The target is an (S)-ureidoglycine aminohydrolase cupin domain-containing protein from Burkholderiales.

Target sequence: MSIQKLESSSVAPTHTLPDWGAVGLPLGEPVCQLRGQKMVLPLNNQPEVGLWECSPGRFRRQVVSAETMHVLSGDAVFTPDGGAPVALCQGDVYFFPANTTGEWEIRSTMRKVYVLFKQD

Starting antibody Fv, with H: and L: marking heavy- and light-chain residues, unprefixed residues belonging to the target, and numbering sequential along each chain: VH: EVQLVQSGGDLVQPGGSLRLSCAVSGFTFTNYLMTWVRQAPGRGLEWVSLIDNKGYTLYADSVKGRFTISRDNSKNTLYLQMNSLRVEDTAVYYCARAIHSEPGSNYFDYWGQGTLVTVSS VL: DIQMTQSPSALSASVGDRVTITCQASQDVKGRLNWYQQKPGKAPKLLIYDVSKLYTGVPSRFSGGGSGTDFTFTISSLQPEDIATYYCHQSLGTRYTFGQGTKVELK

Predicted starting complex, target first:
Amino acid sequence: MSIQKLESSSVAPTHTLPDWGAVGLPLGEPVCQLRGQKMVLPLNNQPEVGLWECSPGRFRRQVVSAETMHVLSGDAVFTPDGGAPVALCQGDVYFFPANTTGEWEIRSTMRKVYVLFKQD
Amino acid sequence: EVQLVQSGGDLVQPGGSLRLSCAVSGFTFTNYLMTWVRQAPGRGLEWVSLIDNKGYTLYADSVKGRFTISRDNSKNTLYLQMNSLRVEDTAVYYCARAIHSEPGSNYFDYWGQGTLVTVSS
Amino acid sequence: DIQMTQSPSALSASVGDRVTITCQASQDVKGRLNWYQQKPGKAPKLLIYDVSKLYTGVPSRFSGGGSGTDFTFTISSLQPEDIATYYCHQSLGTRYTFGQGTKVELK
């Protein structure tokens, strides 16, 4: 396996990112649209690494895997189920434990680099 | 071991109502989406409905307004309330656990054994 | 709704044969494409999710590929236990659909 790179991740224009379509669990209008790029990595217990960009809107997060994310740009709030809202700030790194559920509010287009740690 | 145990299938007349149940064990129910998929005799699979851990719901157009998916997280049980039943609703109904793969699919990894609903006049 | 069309509807093959099934979507499903196996009288079983990812415990003779609207499912060397009906499934947005199924039989 060779060294892999996400080219120009912080500066690539939105329209150059592969279109990933709408979020799966939208909470009204506008419906968040996703774009991104995954690194090509083996599937066996290797973490998923990629670039993710989401247009404004609200949607439900339902992700079983633990996730580390580095916010490259944008303005968003995540409200965990049963918890207080968390504002996500550009430049910061956040760790979401496995089975973190809740609601995203994307206030301005947010871009992140993410790592998903798959559970066996 | 993960188990999805279904009940509530029956023979009903058109216009009737029926509630299906799916009791789950072997995983933390409140962390997962759940879904119903049906299969008419001799036919392919048709998605019916999905519910998230907080009660957000999606429905196929063919059942919207007539069917209600719900869950009782304290009882680890998924329900499908079917009203205004029609002959074309005759099918084996499967419950399944759904996994969301953001930015990917909702895919269905554990399934119940199915229960037959027959709607005939 | 996104229509999913599988080809062929049925096929016969011998043990050891390579089997290929195609699934065509009426519009780009953005990689939300999964494959299930169903044996008579049984519930479906997930084999492949997100186009090409093997679900845990699924034998490596099963594989998936494709992109956009055109997808393939392959059994590299058919085994007697692989006799079943196979379904593709798309889950883009809020309306999910299955292909009509492909029945695989022994010759």
């Amino acid at each position: 396996m060779s060294i892999q790179k996400l080219e120009s991740s912080s500066v690539a224009p939105t329209h150059t990112l592969p279109d990933w379509g709408a979020v799966g669990l939208p909470l009204g209008e506008p419906v968040c649209q996703l774009r991104g790029q995954k690194m090509v990595l083996p599937l066996n217990n290797q973490p998923e690494v990629g670039l993710w960009e989401c247009s404004p809107g609200r949607f439900r997060r339902q992700v079983v895997s633990a996730e580390t994310m580095h916010v490259l740009s944008g303005d968003a709030v995540f409200t965990p189920d049963g918890g207080a809202p968390v504002a996500l700030c550009q430049g910061d790194v956040y760790f979401f434990p496995a089975n973190t559920t809740g609601e995203w509010e994307i206030r301005s287009t947010m871009r992140k680099v993410y790592v998903l740690f798959k559970q066996d | 071991e993960v188990q999805l145990v279904q009940s509530g299938g029956d023979l009903v007349q058109p216009g009737g109502s029926l509630r299906l149940s799916c009791a789950v064990s072997g995983f933390t129910f409140t962390n997962y989406l759940m879904t119903w998929v049906r299969q008419a005799p001799g036919r392919g699979l048709e998605w019916v409905s999905l519910i998230d851990n907080k009660g957000y719901t999606l429905y196929a157009d063919s059942v919207k307004g007539r069917f209600t998916i719900s869950r009782d997280n304290s009882k680890n049980t998924l329900y499908l309330q079917m009203n205004s039943l029609r002959v074309e609703d005759t099918a084996v109904y499967y419950c399944a656990r759904a996994i969301h793969s953001e930015p990917g699919s909702n895919y269905f990894d554990y399934w119940g054994q199915g229960t037959l609903v027959t709607v005939s006049s | 709704d996104i229509q999913m069309t599988q080809s062929p509807s049925a096929l016969s093959a011998s043990v050891g044969d390579r089997v290929t099934i195609t699934c065509q979507a009426s519009q780009d499903v953005k990689g939300r494409l999964n494959w299930y196996q169903q044996k008579p009288g049984k519930a479906p079983k997930l084999l492949i999710y997100d186009v090409s990812k093997l679900y845990t415990g699924v034998p490596s003779r099963f594989s998936g590929g494709g992109s956009g609207t055109d997808f393939t499912f392959t059994i590299s060397s058919l085994q007697p236990e692989d006799i079943a009906t196979y379904y593709c499934h798309q889950s883009l947005g809020t309306r999910y659909t299955f292909g009509q199924g492909t029945k695989v039989e022994l010759k």

The structures and the binding changes described here are all computed, the latter by a model that scores predicted interfaces; none is measured.

The affinity conferred by H:L33I is predicted to trail that of the starting design, which remains the template. H:Leu33, in CDR-H1, packs against Leu25 and Gln62; H:Ile33 keeps only the Gln62 contact. The two side chains are equally greasy, so the shape of isoleucine, which branches closer to the backbone, is a likelier problem than its polarity.

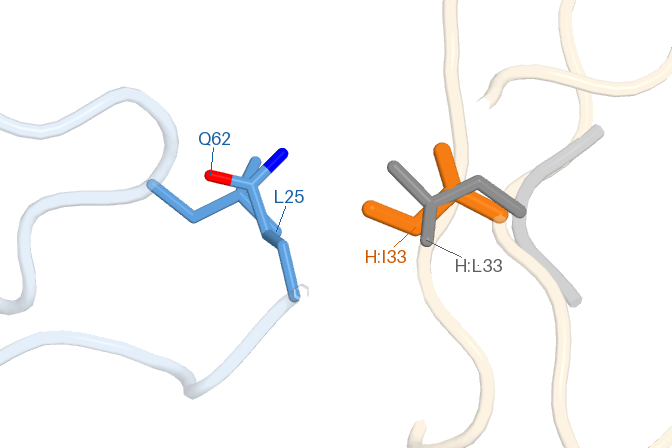
Close-up of H:L33I, with the old side chain in gray, the new one in orange and target residues Leu25 and Gln62 in blue. The close-ups each come from a single predicted structure, whose polar contacts are dashed; the discussion ignores those that don't recur across predictions.

The L:G93F variant is predicted to bind far less strongly, and the template is retained. L:Gly93, in CDR-L3, lies at the edge of the interface near Gly24. L:Phe93 gains packing on Ala22, but contacts disappear elsewhere: H:Leu33 with Gln62, the H:Asn53 hydrogen bond to Asp81, and the L:Lys53 salt bridge with Glu48. A large aromatic ring probably crowds a site that previously held no side chain.

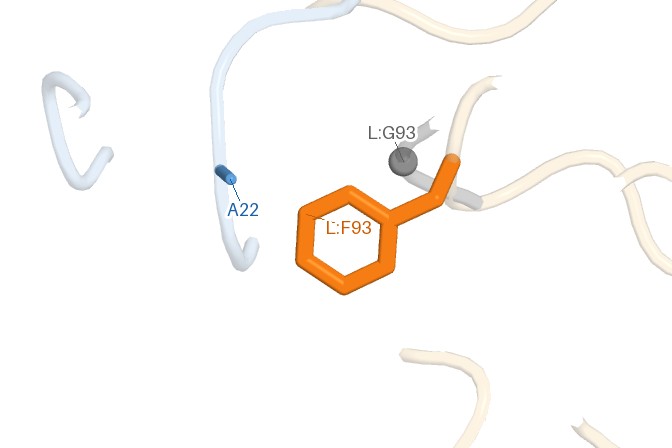
Close-up of L:G93F beside target residue Ala22.

Outcome of H:Y32G/H:L50N/H:N53Q/L:K53R: predicted to leave the complex with the target about as stable as before, so the template does not change. H:Tyr32 (CDR-H1) packs on Val64, and H:Gly32 makes no lasting contact. H:Leu50 (CDR-H2) has only marginal contact with Leu25, which H:Asn50 loses. H:Asn53 (CDR-H2) hydrogen-bonds to Arg60, Asp81 and Thr101 and packs on Thr101; H:Gln53 retains only the packing. L:Arg53 (CDR-L2) preserves the salt bridge of L:Lys53 with Glu48 and packs on Lys118, though it sits near the like charges of Lys38 and Lys118. H:His100 also shifts from Gln62 to Gly24 and Leu25. Gains and losses may offset one another, but the separate contributions are unresolved.

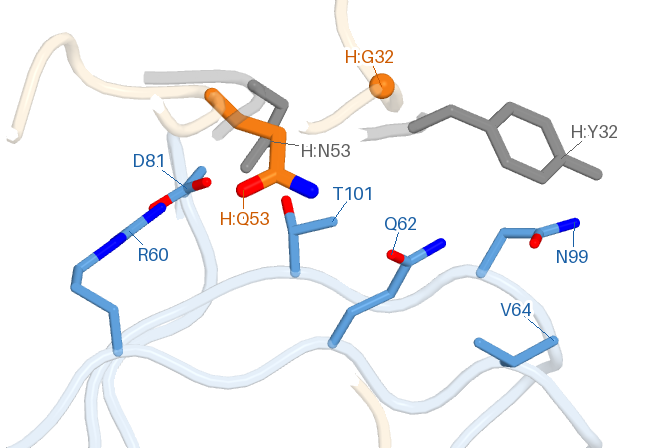
Close-up of H:N53Q and H:Y32G with target residues Arg60, Gln62, Val64, Asp81, Asn99 and Thr101.

H:D52S/H:P103G/L:L54F/L:L92D is predicted to weaken binding greatly, and none of the four mutations is kept. In the template, H:Asp52 (CDR-H2) packs on Leu25 and forms a salt bridge with Arg60, while H:Pro103 (CDR-H3) packs on Trp20 and Lys38. L:Leu54 (CDR-L2) has no lasting contact, and L:Leu92 (CDR-L3) only grazes Gly21 and Ala22. The variant's placement on the target is too uncertain for its new contacts to be read. Removing the negative charge opposite Arg60 may contribute, but the four effects cannot be separated.

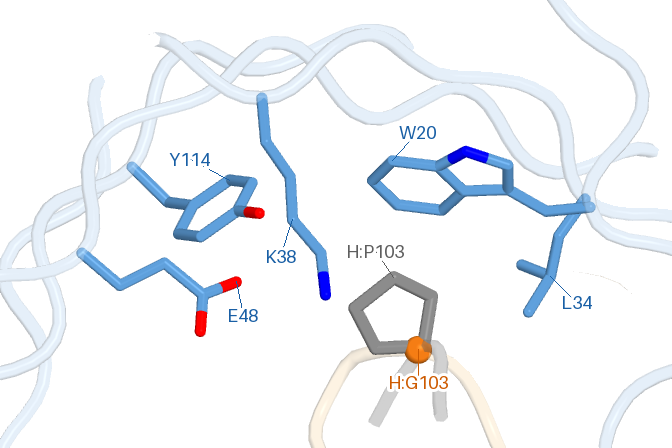
Close-up of H:P103G with target residues Trp20, Leu34, Lys38, Glu48 and Tyr114.

The affinity conferred by H:L58V is predicted to trail that of the template by a wide margin, and H:Leu58 stays. This CDR-H2 leucine packs on Leu25; H:Val58 has no lasting target contact. Also lost are H:Asn31 packing on Asn99 and both the hydrogen bond and the packing between H:Asn53 and Thr101. Valine is shorter than leucine and probably fails to fill the space beside Leu25.

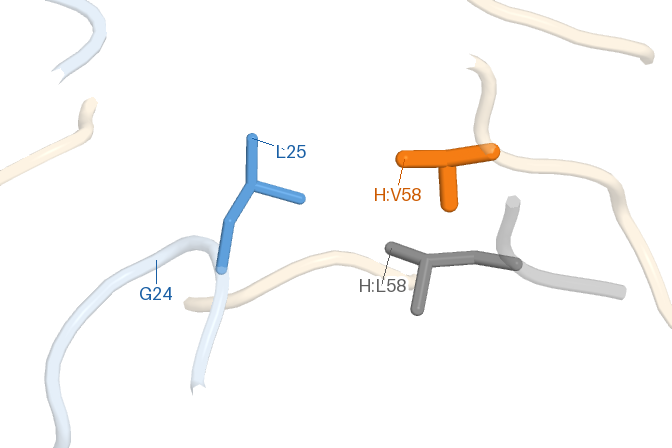
Close-up of H:L58V with target residues Gly24 and Leu25.

The H:L33M variant is predicted to bind more strongly than the template, and H:Met33 is carried forward. Like H:Ile33, H:Met33 packs on Gln62 but not on Leu25, and H:Tyr56 loses its own contact with Leu25. The contact changes therefore do not explain the predicted gain. The unbranched, flexible methionine side chain may simply fit this site better than isoleucine or leucine.

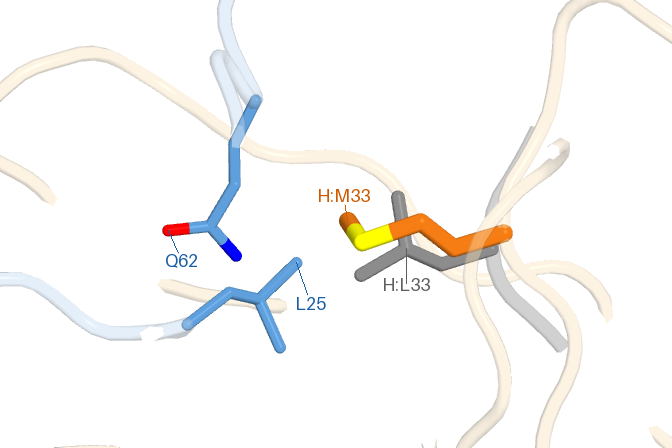
Close-up of H:L33M with target residues Leu25 and Gln62.

Outcome of H:H100E: predicted to stabilize the complex with the target, so the template now carries H:L33M/H:H100E. H:His100, in CDR-H3, packs on Gln62 and Val63. H:Glu100 instead packs on Arg61 and forms a salt bridge with it, while its side chain hydrogen-bonds to the backbone of Gln62 and its own backbone hydrogen-bonds to Gln62. H:Met33 and H:Asn106 give up their contacts with Gln62. A negative charge beside Arg61 is the probable source of the improvement.

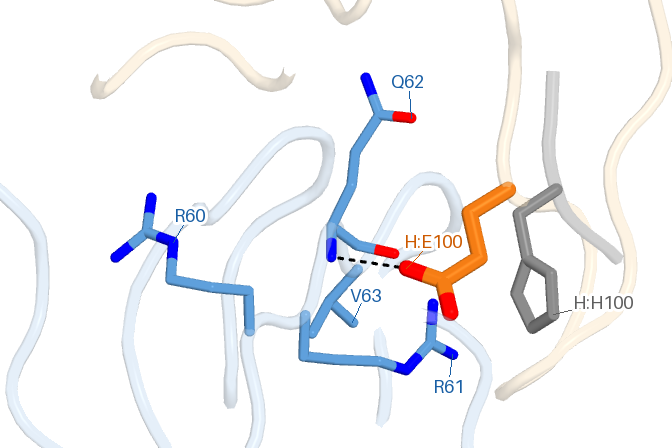
Close-up of H:H100E with target residues Arg60, Arg61, Gln62 and Val63.

H:G104A is predicted to have almost no effect on binding, and the template keeps H:Gly104. This CDR-H3 glycine makes marginal contact with Ala22, Val23 and Gly24; H:Ala104 packs on Val23. H:Glu102 also gains a hydrogen bond to Trp52, and L:Arg32 one to the backbone of Ala22. The added methyl group is small, which is consistent with a negligible change.

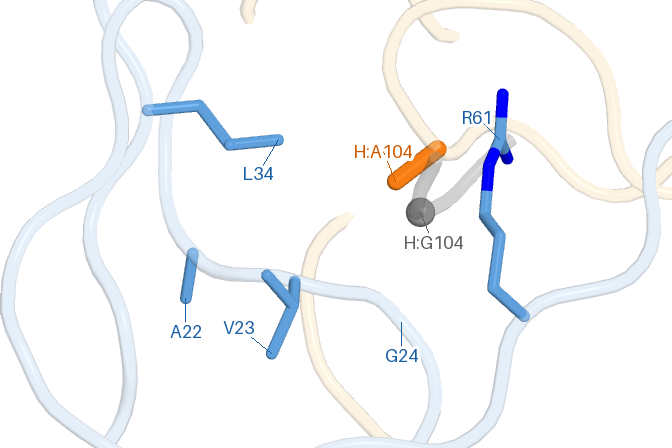
Close-up of H:G104A with target residues Ala22, Val23, Gly24, Leu34 and Arg61.

The affinity conferred by H:N31H/H:E102I/H:P103K/H:G104A is predicted to exceed that of the template, and all four mutations are carried forward. H:Glu102 (CDR-H3) forms a salt bridge with Lys38 but sits close to the like charge of Glu48. H:Ile102 instead packs on Trp20, Trp52, Tyr114 and Leu116, and its backbone hydrogen-bonds to Arg61. H:Lys103 packs on Trp20 and Lys38, where H:Pro103 packs on Arg61. H:His31 (CDR-H1) exchanges a backbone hydrogen bond to Gln62 for packing on Asn99, and H:Ala104 packs on Val23. Burying a hydrophobic side chain among largely nonpolar residues plausibly helps, but the variant does not isolate H:E102I.

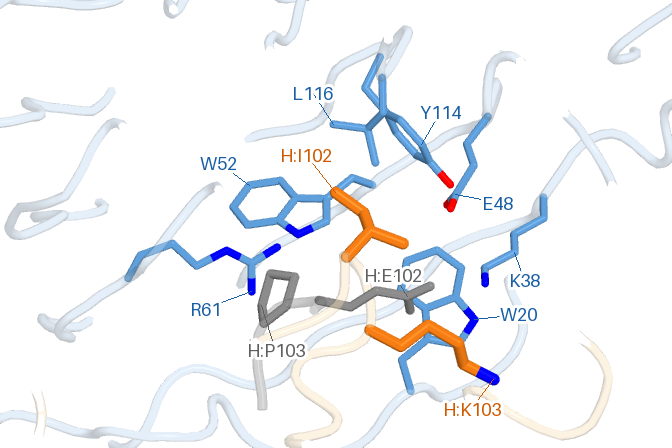
Close-up of H:E102I and H:P103K with target residues Trp20, Lys38, Glu48, Trp52, Arg61, Tyr114 and Leu116.

The H:Y56V variant is predicted to bind about as strongly as the template, which retains H:Tyr56. This CDR-H2 tyrosine packs on Leu25, Pro26, Leu27 and Arg60, and its side chain hydrogen-bonds to the backbone of Pro26; H:Val56 keeps only Arg60. H:Asp52 gains packing on Leu25 and H:Glu100 on Arg61, which may compensate.

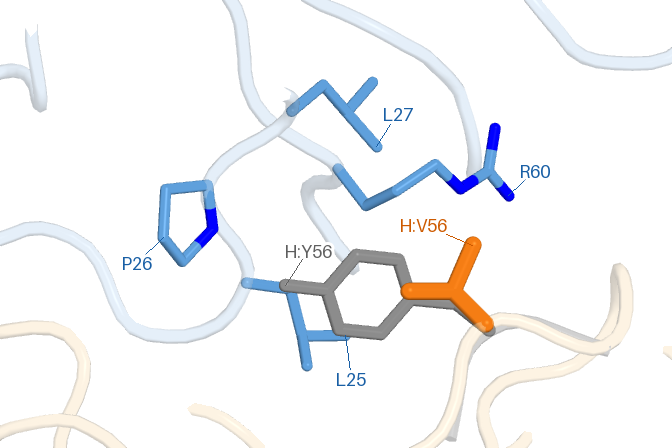
Close-up of H:Y56V with target residues Leu25, Pro26, Leu27 and Arg60.

Outcome of H:Y56E/H:L58I/H:S101D/H:I102G: predicted to destabilize the complex with the target severely, so the template stands. H:Glu56 and H:Ile58 have no lasting target contact. H:Ser101, marginally near Arg61, becomes H:Asp101, marginally near Val63 and Leu116. H:Gly102 loses all the packing of H:Ile102 and retains only a backbone hydrogen bond, now to Trp52. The H:Asp52 salt bridge with Arg60 also disappears, although H:Lys54 gains one with Glu103. The emptied hydrophobic site at position 102 is a likely contributor, but the mutations are not separated.

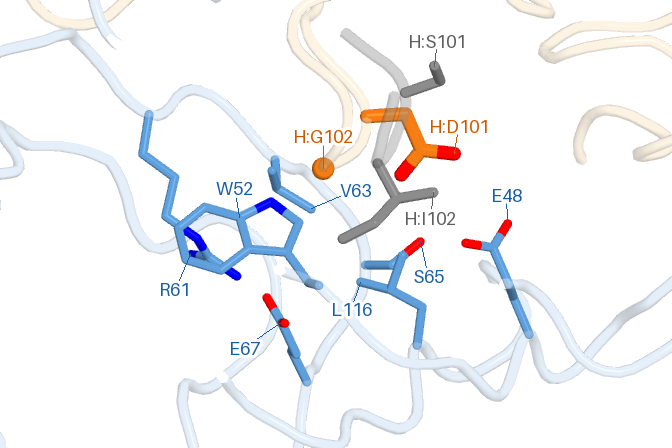
Close-up of H:I102G and H:S101D with target residues Glu48, Trp52, Arg61, Val63, Ser65, Glu67 and Leu116.

H:I102F is predicted to have little or no effect on binding, and H:Ile102 remains. H:Phe102 preserves the packing on Trp20, Trp52, Tyr114 and Leu116 and the backbone hydrogen bond to Arg61, and adds contacts with Val63 and Glu67. Both side chains are hydrophobic, which probably explains why either is accepted.

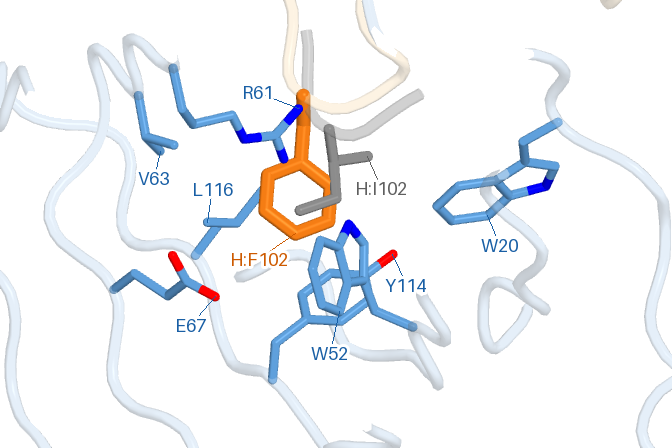
Close-up of H:I102F with target residues Trp20, Trp52, Arg61, Val63, Glu67, Tyr114 and Leu116.

The affinity conferred by L:L54S is predicted to roughly equal that of the template, which keeps L:Leu54. In CDR-L2, the backbone of L:Leu54 hydrogen-bonds to Asn44; L:Ser54 has no lasting contact. The leucine side chain itself makes no listed contact, so its replacement plausibly costs little.

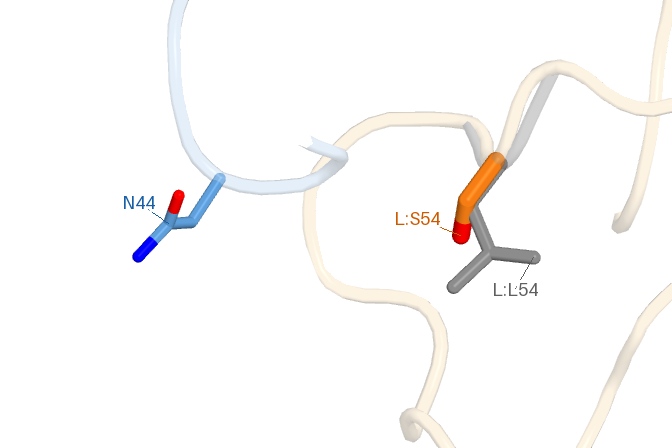
Close-up of L:L54S with target residue Asn44.

The H:Y32F variant is predicted to match the template closely in binding strength, and H:Tyr32 is retained. The tyrosine packs on Val64 and hydrogen-bonds to Asn99 and Gln119. H:Phe32, lacking the hydroxyl group, keeps only the packing. The preserved aromatic contact may be enough here, as the lost hydrogen bonds carry no evident penalty.

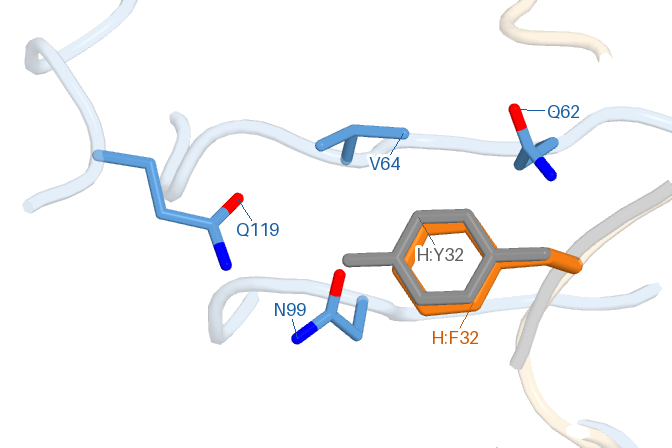
Close-up of H:Y32F with target residues Gln62, Val64, Asn99 and Gln119.

Outcome of H:H31N/H:M33L/H:E100H/H:A104S: predicted to destabilize the complex with the target, and the template is unchanged. H:Asn31 keeps the Asn99 contact and adds a backbone hydrogen bond to Gln62, H:Leu33 packs on Leu25 and Gln62, and H:Ser104 adds hydrogen bonds to Gly24. H:His100, however, packs on Leu25 and Gln62 without the salt bridge to Arg61. Losing that charge pair is a plausible cause, though the combination leaves it unproven.

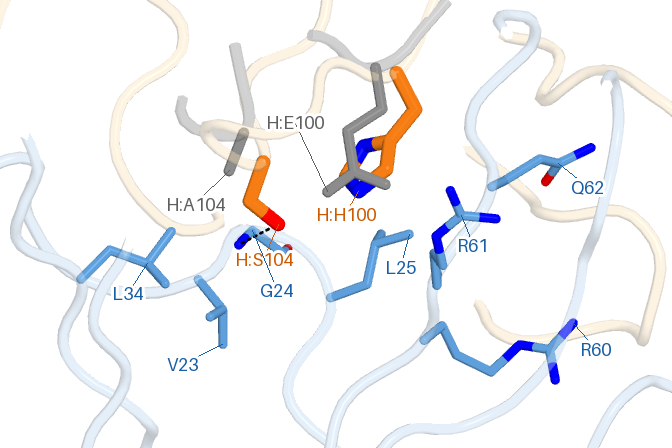
Close-up of H:A104S and H:E100H with target residues Val23, Gly24, Leu25, Leu34, Arg60, Arg61 and Gln62.

H:H31N/H:M33L/H:E100H/L:K30Y is predicted to weaken binding greatly, and the template again stands. L:Lys30, in CDR-L1, packs on Asp19, Trp20 and Gly21 and forms a salt bridge with Asp19. Tyrosine cannot replace that positive charge. The variant's pose is too uncertain to show what its new side chains touch, and the light-chain mutation is not tested alone.

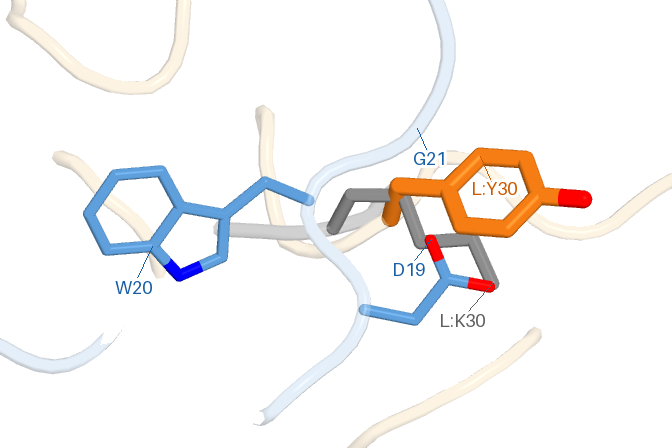
Close-up of L:K30Y with target residues Asp19, Trp20 and Gly21.

The best design overall is the final template, which differs from the starting Fv by H:N31H/H:L33M/H:H100E/H:E102I/H:P103K/H:G104A and is predicted to bind far more strongly than that Fv: VH: EVQLVQSGGDLVQPGGSLRLSCAVSGFTFTHYMMTWVRQAPGRGLEWVSLIDNKGYTLYADSVKGRFTISRDNSKNTLYLQMNSLRVEDTAVYYCARAIESIKASNYFDYWGQGTLVTVSS VL: DIQMTQSPSALSASVGDRVTITCQASQDVKGRLNWYQQKPGKAPKLLIYDVSKLYTGVPSRFSGGGSGTDFTFTISSLQPEDIATYYCHQSLGTRYTFGQGTKVELK

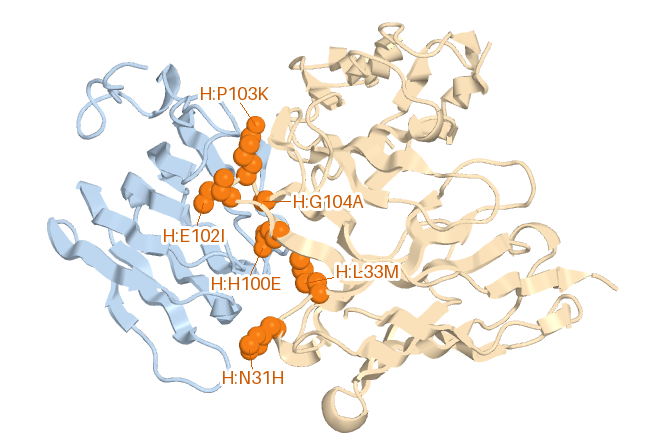
The whole final complex, with the target in pale blue, the binder in pale orange and the side chains that differ from the start as orange spheres.

For this target, the predictions favor a hydrophobic side chain at H:102, facing Trp20, Trp52, Tyr114 and Leu116; isoleucine and phenylalanine serve about equally, whereas glycine appears only in a combination that scores poorly. They favor glutamate over histidine at H:100, beside Arg61, and methionine over leucine, with isoleucine poorest, at H:33. Leucine at H:58 is best left in place against Leu25: valine is costly alone, and isoleucine occurs only within a poor combination. L:93 should stay small. H:Asp52 opposite Arg60 and L:Lys30 opposite Asp19 are sensibly preserved as charge partners, although their replacements are tested only alongside other mutations. Some positions look tolerant: H:56 accepts valine, H:32 phenylalanine, L:54 serine and H:104 alanine, each with little predicted change. Above all, the predictions advise against bulk at L:93, a shortened side chain at H:58 and the loss of well-matched charges.